The surface covered by the binder on L antigen family member 3 comprised a β-strand, the short loop following it and an adjoining helical face, which together presented a mixture of hydrophobic and charged side chains.

Target sequence: MEALPLHFQLDVPFPCSTEAQIAHNSLSPDAEPRKGGVSRTLSVQDNVLSVHWQADEARILRVSVGSFLEHLSLVVRTMDRFGPALSDS

The binder was a 124-residue nanobody (VHH), numbered sequentially along its chain rather than by an antibody scheme.

Starting sequence: DVQLVESGGGLVHPGGSLRLSCAASGRSFRTYAMGWFRQAPGKDREFVAAITVSDGSTYYADSVQGRFTISRDNDKNSVYLQMNSLKPEDTAVYYCAAAFVTGSPSDEIFYLYWGRGTQVTVSS

The predicted pose of the binder on its target:
Amino acid sequence: MEALPLHFQLDVPFPCSTEAQIAHNSLSPDAEPRKGGVSRTLSVQDNVLSVHWQADEARILRVSVGSFLEHLSLVVRTMDRFGPALSDS
Amino acid sequence: DVQLVESGGGLVHPGGSLRLSCAASGRSFRTYAMGWFRQAPGKDREFVAAITVSDGSTYYADSVQGRFTISRDNDKNSVYLQMNSLKPEDTAVYYCAAAFVTGSPSDEIFYLYWGRGTQVTVSS
């Protein structure tokens, strides 16, 4: 069941606040990838990147979330490649 | 980079058991959950089982509930799938996967890293 506007939130934990902030900065420039009906807000608290969507339709929401997850995957893989220098576990 | 390597697959008679292992190499401290998925010939990949890293909660597909057990080994950064009472319909390639975001452990879209798979064949 969908009501207008629709809301969705996703949390992405990182090993430290520096990585969360880097991911935030890398992902922020494309806050509105399609005209009309969806917005996306990114924020960082401690080591968690939070993303909140507001959308007019479920279809538009699903596309925007999917696109974000694809972009996030690239960012995370890049950080994992350089991660031995940042890892302390 | 994170790599996942499955092992323990093979051929087994119906009613038998196998234990699958998945070892993570590289940095895996971003992993929120680890899971097993399987794909039989001509079918879509389906969820089998998952375990969360934070509290060890486990999740199972209905088709394997009570027969399969997922567990973690903190010392080796590994996850295991104990498969008992195997049936011919369990025949599939089994994939280990790791999730990096909060979401449903049964939904494959939240799993960012995947192994190459290990074959399990249950046959007379």

All structures and binding outcomes were computed from modelled interfaces, and none was measured. Each step made one or more replacements in the template, the best design up to that point.

## Step 1: F29R/T102N

The binder bearing F29R/T102N was predicted to engage the target more tightly than the starting design, which could not be placed reliably. In CDR1, R29 formed salt bridges with target E19 and D80, impossible for phenylalanine, and lay against V76. In CDR3, N102 hydrogen-bonded to the backbone and side chain of target D11 on the strand. These polar anchors plausibly fixed the orientation, although their contributions were not separated. The variant became the template.

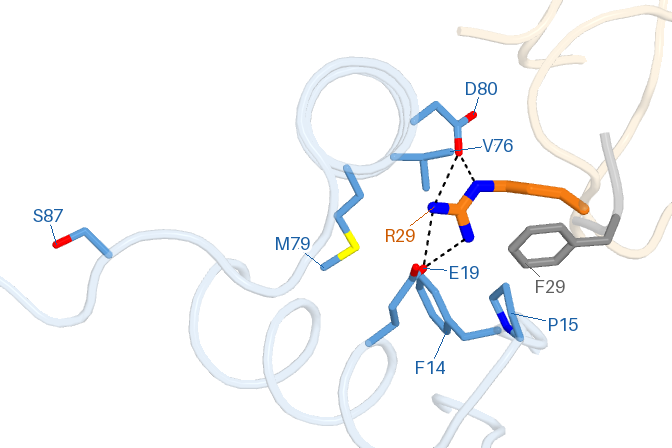
F29R is shown near target E19, V76 and D80, with the old side chain gray, the new one orange and target residues blue. Here and below, any dashes link polar atoms that lie close in one sampled model; the text goes by what most predictions agree on, which may be fewer bonds.

## Step 2: R29I/R30I/N102Q/I109Y

With R29I/R30I/N102Q/I109Y, the modelled association deteriorated sharply, and no dependable pose remained. Isoleucine could not reproduce the salt bridges of R29, and glutamine lengthened the amide that had bonded to target D11. R30 and I109 had rested on target P13 and L69, respectively. Disturbing both polar anchors was a likely cause, and the template was kept.

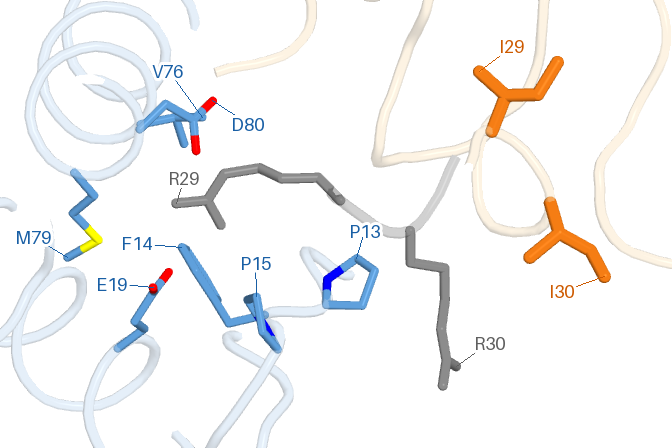
R29I and R30I are laid onto the earlier design's pose, near target P13, E19 and D80.

## Step 3: I109L

In a word, the predicted effect of I109L was neutral. In CDR3, I109 had touched only target L69, whereas leucine, which branches farther from the backbone, also reached R62 and V65. Binder D1 gained a salt bridge with target R77 as well. The added contacts brought no evident benefit, and the replacement was not adopted.

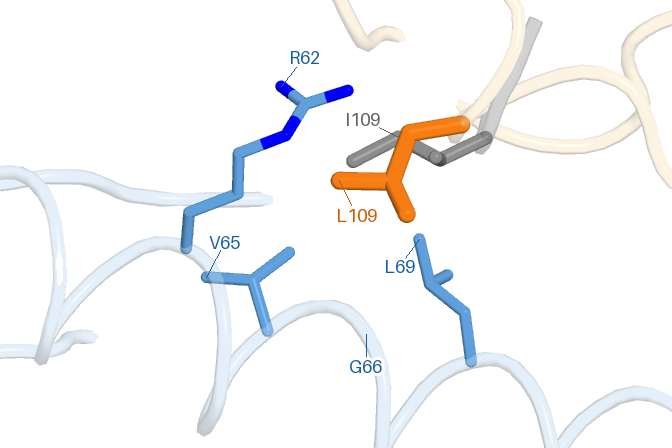
I109L is shown beside target R62, V65, G66 and L69.

## Step 4: Y32M/N102H/F110L/L112E

In the Y32M/N102H/F110L/L112E variant, predicted recognition of the target was far poorer, and its placement became uncertain. Y32 had covered target P13, N102 had bonded to target D11, and F110 had lain among target F8, L10 and L69. Glutamate introduced a charge where L112 had met target L72 and S73. Lost hydrophobic packing and altered hydrogen bonding could both have contributed, and none of the replacements was retained.

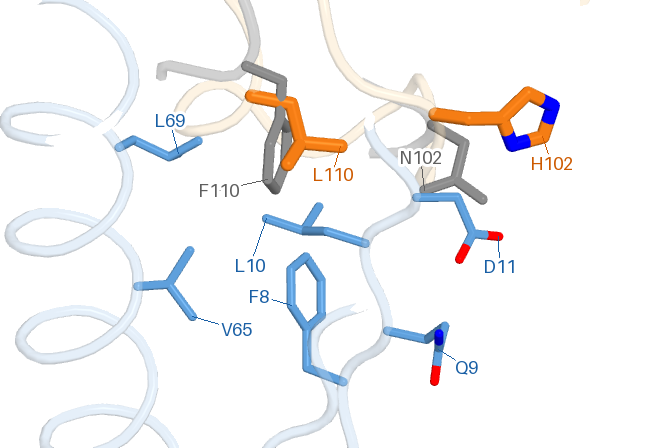
N102H and F110L appear with target F8, L10, D11 and L69.

## Step 5: F110W

Predicted binding under F110W was impaired. F110 in CDR3 had bridged the target's strand, at F8 and L10, and its helix, at L69, whereas the tryptophan variant had no trustworthy pose. Since the side chain remained aromatic, the larger indole probably fitted this space badly. Phenylalanine stayed.

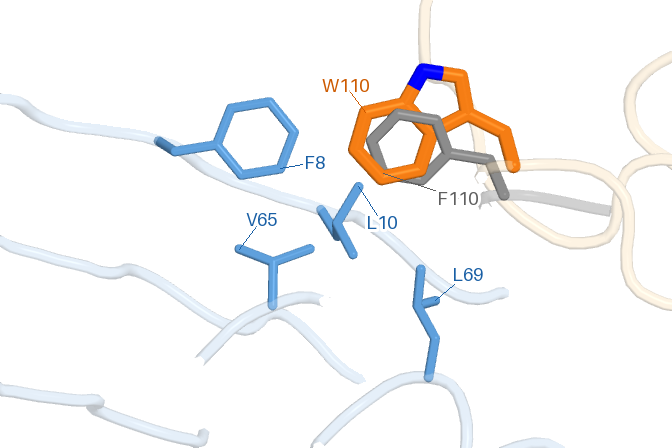
F110W is shown among target F8, L10, V65 and L69.

## Step 6: R27S/Y113D

The binder bearing R27S/Y113D was predicted to engage the target less tightly than the template. R27 had formed a salt bridge with target E19 and a hydrogen bond to the M79 backbone, while serine only grazed target D80. Y113 had lain on target V76 and R77 and hydrogen-bonded to D80, while aspartate formed a salt bridge with R77. R29 also lost its packing on target V76, and N102 its bond to the target D11 side chain. The new ion pair apparently did not repay these losses, and the variant was dropped.

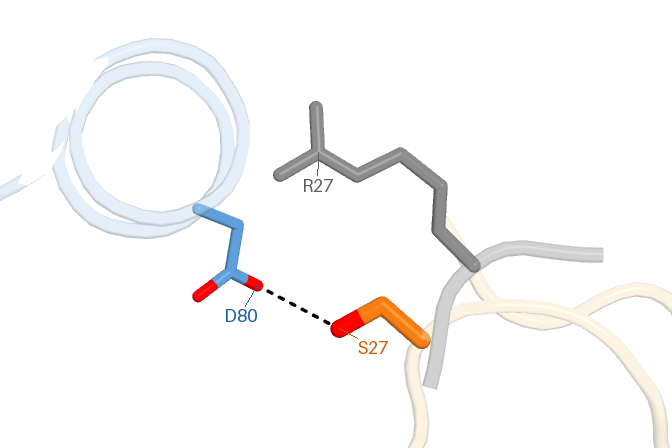
R27S appears near target D80, with the old binder laid onto the new pose.

## Step 7: F100W

For F100W, the one-word prediction was worse. F100 in CDR3 had only brushed target D11, V12 and P13, whereas tryptophan settled against target L72 and V76 on the helix. This closer packing did not explain the decline, although accommodating so large a ring may have strained the loop. The template was unchanged.

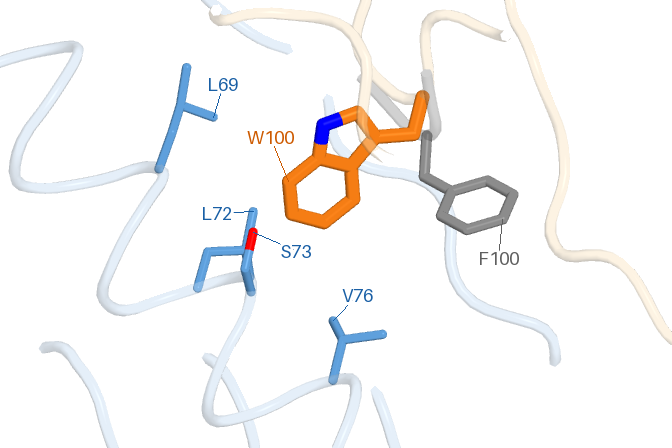
F100W is drawn with target L69, L72, S73 and V76.

## Step 8: F110N

In the F110N variant, computed recognition was much poorer, and no convincing pose emerged. A small polar amide was presumably unable to replace the phenyl ring against target F8, L10 and L69. Together with F110W, this suggested that the site required both hydrophobicity and a suitable size. F110 was retained.

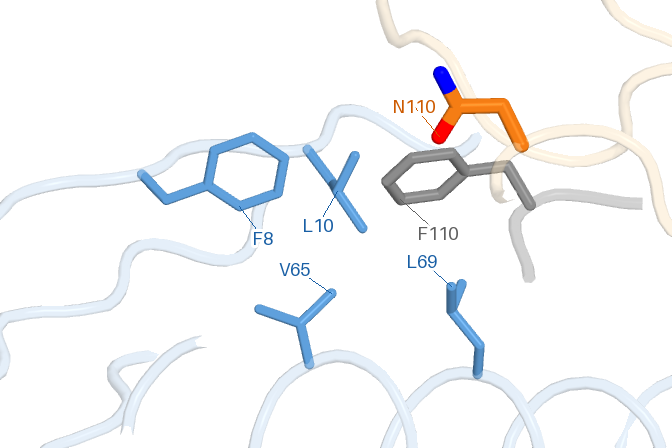
F110N is shown among target F8, L10, V65 and L69.

## Step 9: S28T/R30Y/V53L/F100I

Predicted binding under S28T/R30Y/V53L/F100I was improved. I100 exchanged the glancing contacts of phenylalanine for packing against target L72 and V76, as tryptophan had, but with less bulk. Y30 lay on target P15, where R30 had met P13, and aromatic rings generally pair well with proline. T28 lost the faint contact of serine with target P15, and position 53 in CDR2 had no lasting contact before or after. Positions 30 and 100 were thus the likelier contributors, though neither was isolated. All four replacements entered the template.

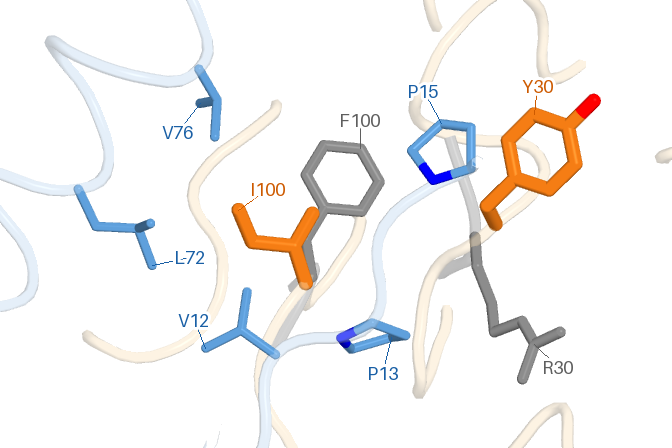
F100I and R30Y appear with target P13, P15, L72 and V76.

## Step 10: G103L/I109T

Under G103L/I109T, modelled binding was severely impaired, and the binder could no longer be placed with confidence. G103 in CDR3 had skimmed target L10, so leucine may have crowded the strand or restricted the loop. Threonine added a hydroxyl where I109 had met the nonpolar target L69. Both replacements were discarded.

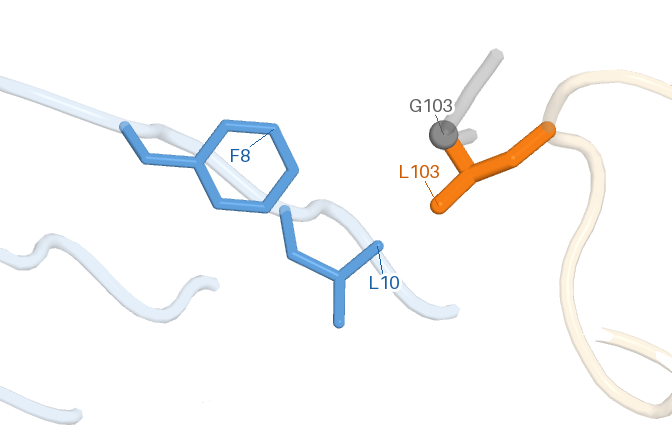
G103L is shown beside target F8 and L10.

## Step 11: R27F/I100Y/I109W/L112F

The binder bearing R27F/I100Y/I109W/L112F was predicted to engage the target far less tightly than the template, and lacked a reliable pose. Phenylalanine could not keep the salt bridges of R27 with target E19 and D80. Aromatic rings also replaced the aliphatic side chains that had fitted along target L69, L72, S73 and V76, perhaps overfilling the helical face. The template stood.

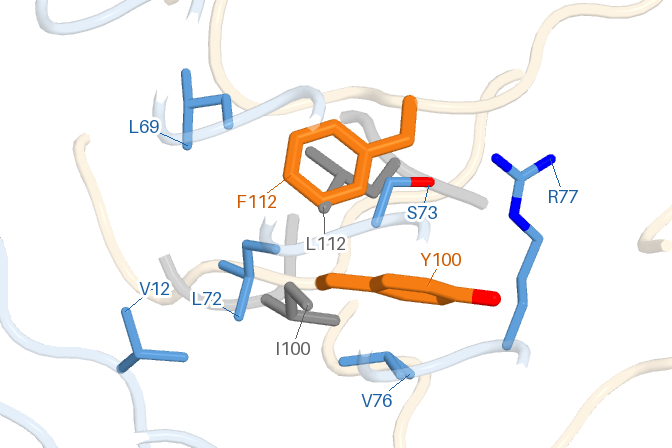
I100Y and L112F are drawn with target L72, S73, V76 and R77.

## Step 12: I109L

With I109L, now made in the template from step 9, the predicted association improved. Leucine kept the contact of isoleucine with target L69 and extended to R62. However, binder D1 approached the like-charged target D80, V101 left target V12, and N102 lost a backbone-to-backbone bond with target D11. The contacts therefore explained the gain only partly, and the contrast with step 3 suggested a dependence on the surrounding sequence. L109 was carried forward.

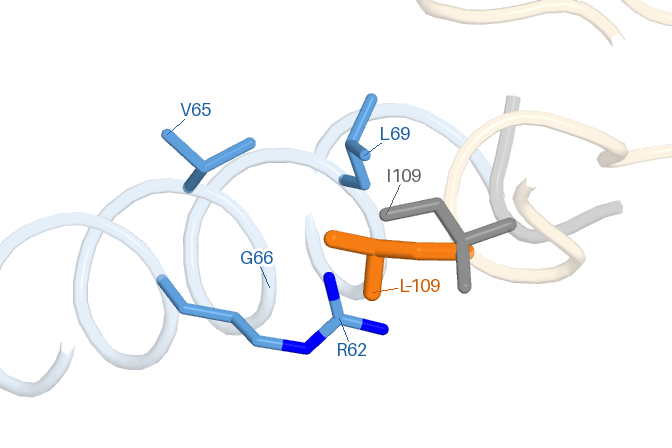
I109L is shown beside target R62, V65, G66 and L69.

## Step 13: R29F/G103V

Put briefly, the prediction for R29F/G103V was far worse, with no well-defined pose. Restoring phenylalanine removed the charge that had paired with target E19 and D80, while valine put a branched side chain where glycine had approached target L10. Either change could have been responsible, and neither was kept.

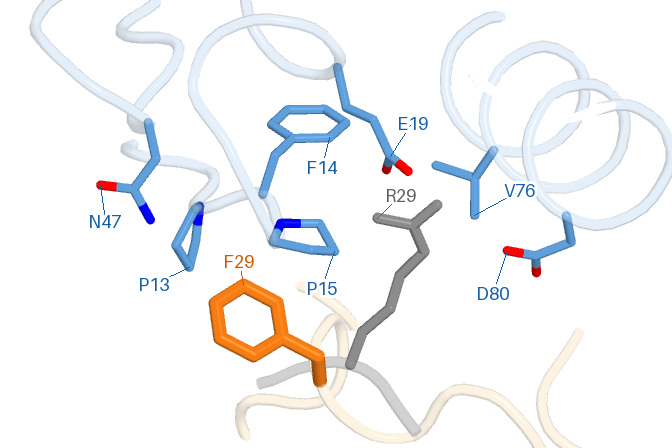
R29F appears near target E19, V76 and D80.

## Step 14: R29D/F110Y

In the R29D/F110Y variant, predicted recognition was far poorer, and the binder adopted a different pose. D29 made no persistent contact, and Y110 merely brushed target T78, away from the F8, L10 and L69 cluster. Repulsion of aspartate by target E19 and D80, the partners of R29, was a plausible cause, as was the cost of burying a tyrosine hydroxyl. The variant was set aside.

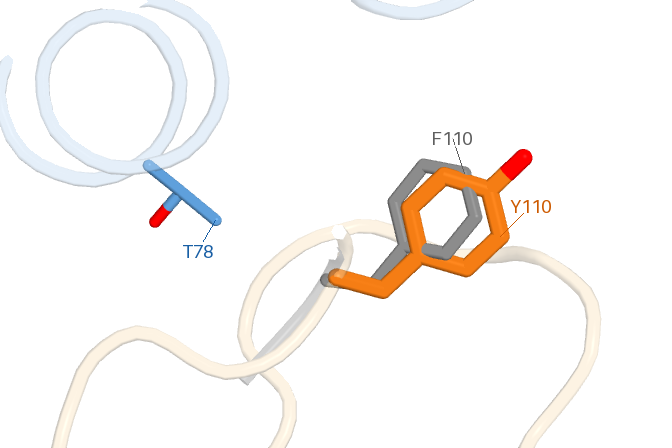
F110Y appears near target T78, with the old binder laid onto the new pose.

## Step 15: G103R/L112I

Computed binding under G103R/L112I was greatly impaired. R103 pressed against target F8 and L10, where glycine had scarcely reached L10. I112 kept target S73 but lost the packing of leucine on target L72 and its backbone hydrogen bond to R77. Although I100 gained contact with target L72, Y30 left target P13 and N102 lost its hydrogen bonds to target D11. The new packing apparently came at the expense of more useful interactions, and the template was retained.

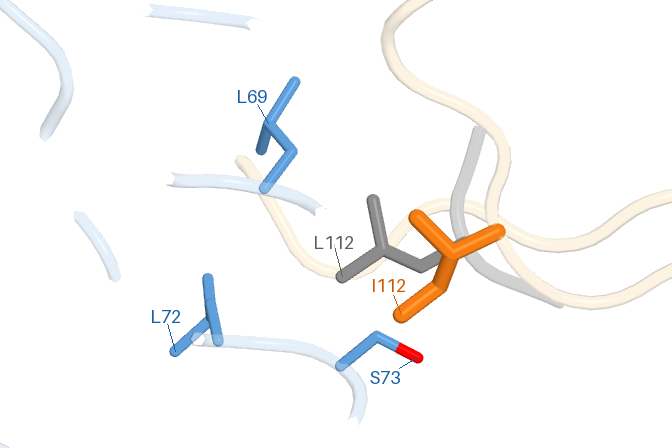
L112I is drawn with target L69, L72 and S73.

## Step 16: R29K/Y30D/L109D/L112F

The binder bearing R29K/Y30D/L109D/L112F was expected to engage the target much less tightly than the template, and its position was unresolved. Aspartates replaced Y30, which had covered target P13, and L109, which had met target R62 and L69, so burial of charge was a probable penalty. Lysine kept the charge of R29 without its forked guanidinium group, and phenylalanine added bulk beside target L72. These effects were inseparable, and nothing was carried forward.

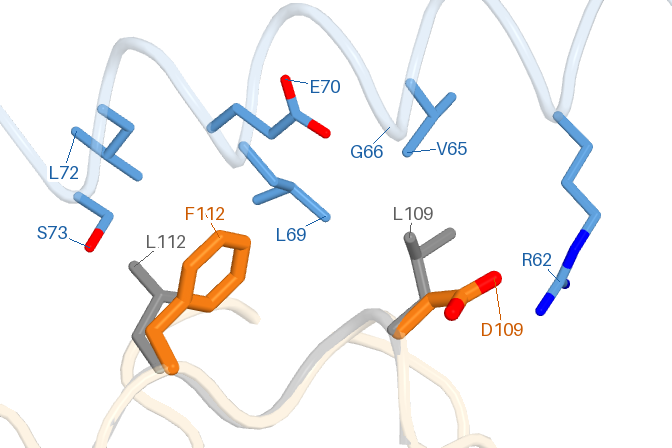
L112F and L109D are laid onto the earlier design's pose, near target R62, L69, L72 and S73.

## Step 17: R27Q/S104P

With R27Q/S104P, the modelled association improved. Q27 gave up the salt bridge of arginine with target E19 and found no regular partner. In CDR3, P104 lay against target F8, where serine had made no lasting contact. R29 gained a hydrogen bond to the target V76 backbone, and V101 returned to target V12. Proline may have both added packing and stiffened the loop, although it was not tested alone. Both replacements were kept.

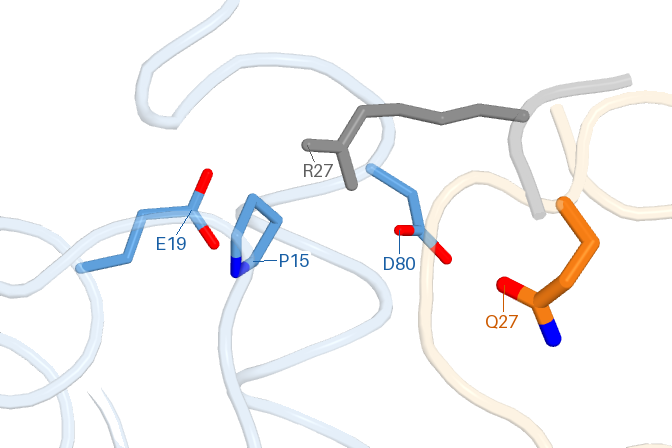
R27Q is shown near target P15, E19 and D80.

## The resulting interface

The best design carried R27Q/S28T/F29R/R30Y/V53L/F100I/T102N/S104P/I109L. It was predicted to bind far better than the starting design, through a confidently modelled interface.

Final sequence: DVQLVESGGGLVHPGGSLRLSCAASGQTRYTYAMGWFRQAPGKDREFVAAITLSDGSTYYADSVQGRFTISRDNDKNSVYLQMNSLKPEDTAVYYCAAAIVNGPPSDELFYLYWGRGTQVTVSS

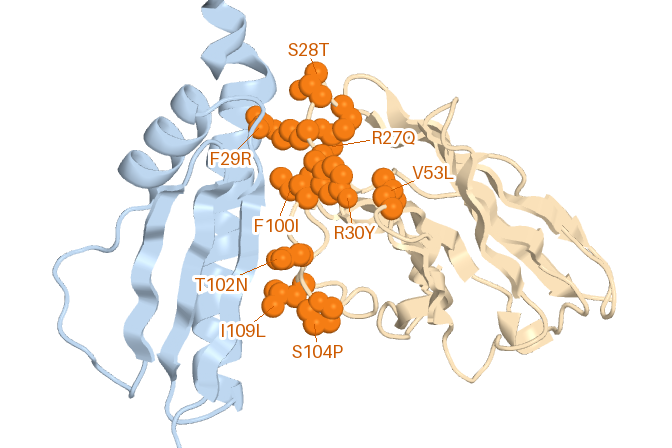
The whole final complex is shown with the target pale blue, the binder pale orange and side chains differing from the start as orange spheres.

The predictions favored a hydrophobic CDR3 held between polar anchors. The anchors were an arginine at binder position 29, bridging target E19 and D80, and an asparagine at 102, bonding to target D11. Between strand and helix, they favored phenylalanine at 110 over tryptophan or asparagine, with aliphatic I100, L109 and L112 along the helix. Binder Y30 and Y32 covered target P13, P104 met target F8, and Y113 engaged target R77 and D80. Binder V101 added packing and D107 paired with target R62, but neither was varied.

The predictions disfavored variants that removed R29 or N102, gave G103 a side chain, or placed aromatic or polar groups at 109 or 112, although all of this evidence came from combined replacements. Tryptophan at 100 was disfavored on its own despite closer packing, suggesting that this surface rewarded a well-fitting side chain more than a larger one.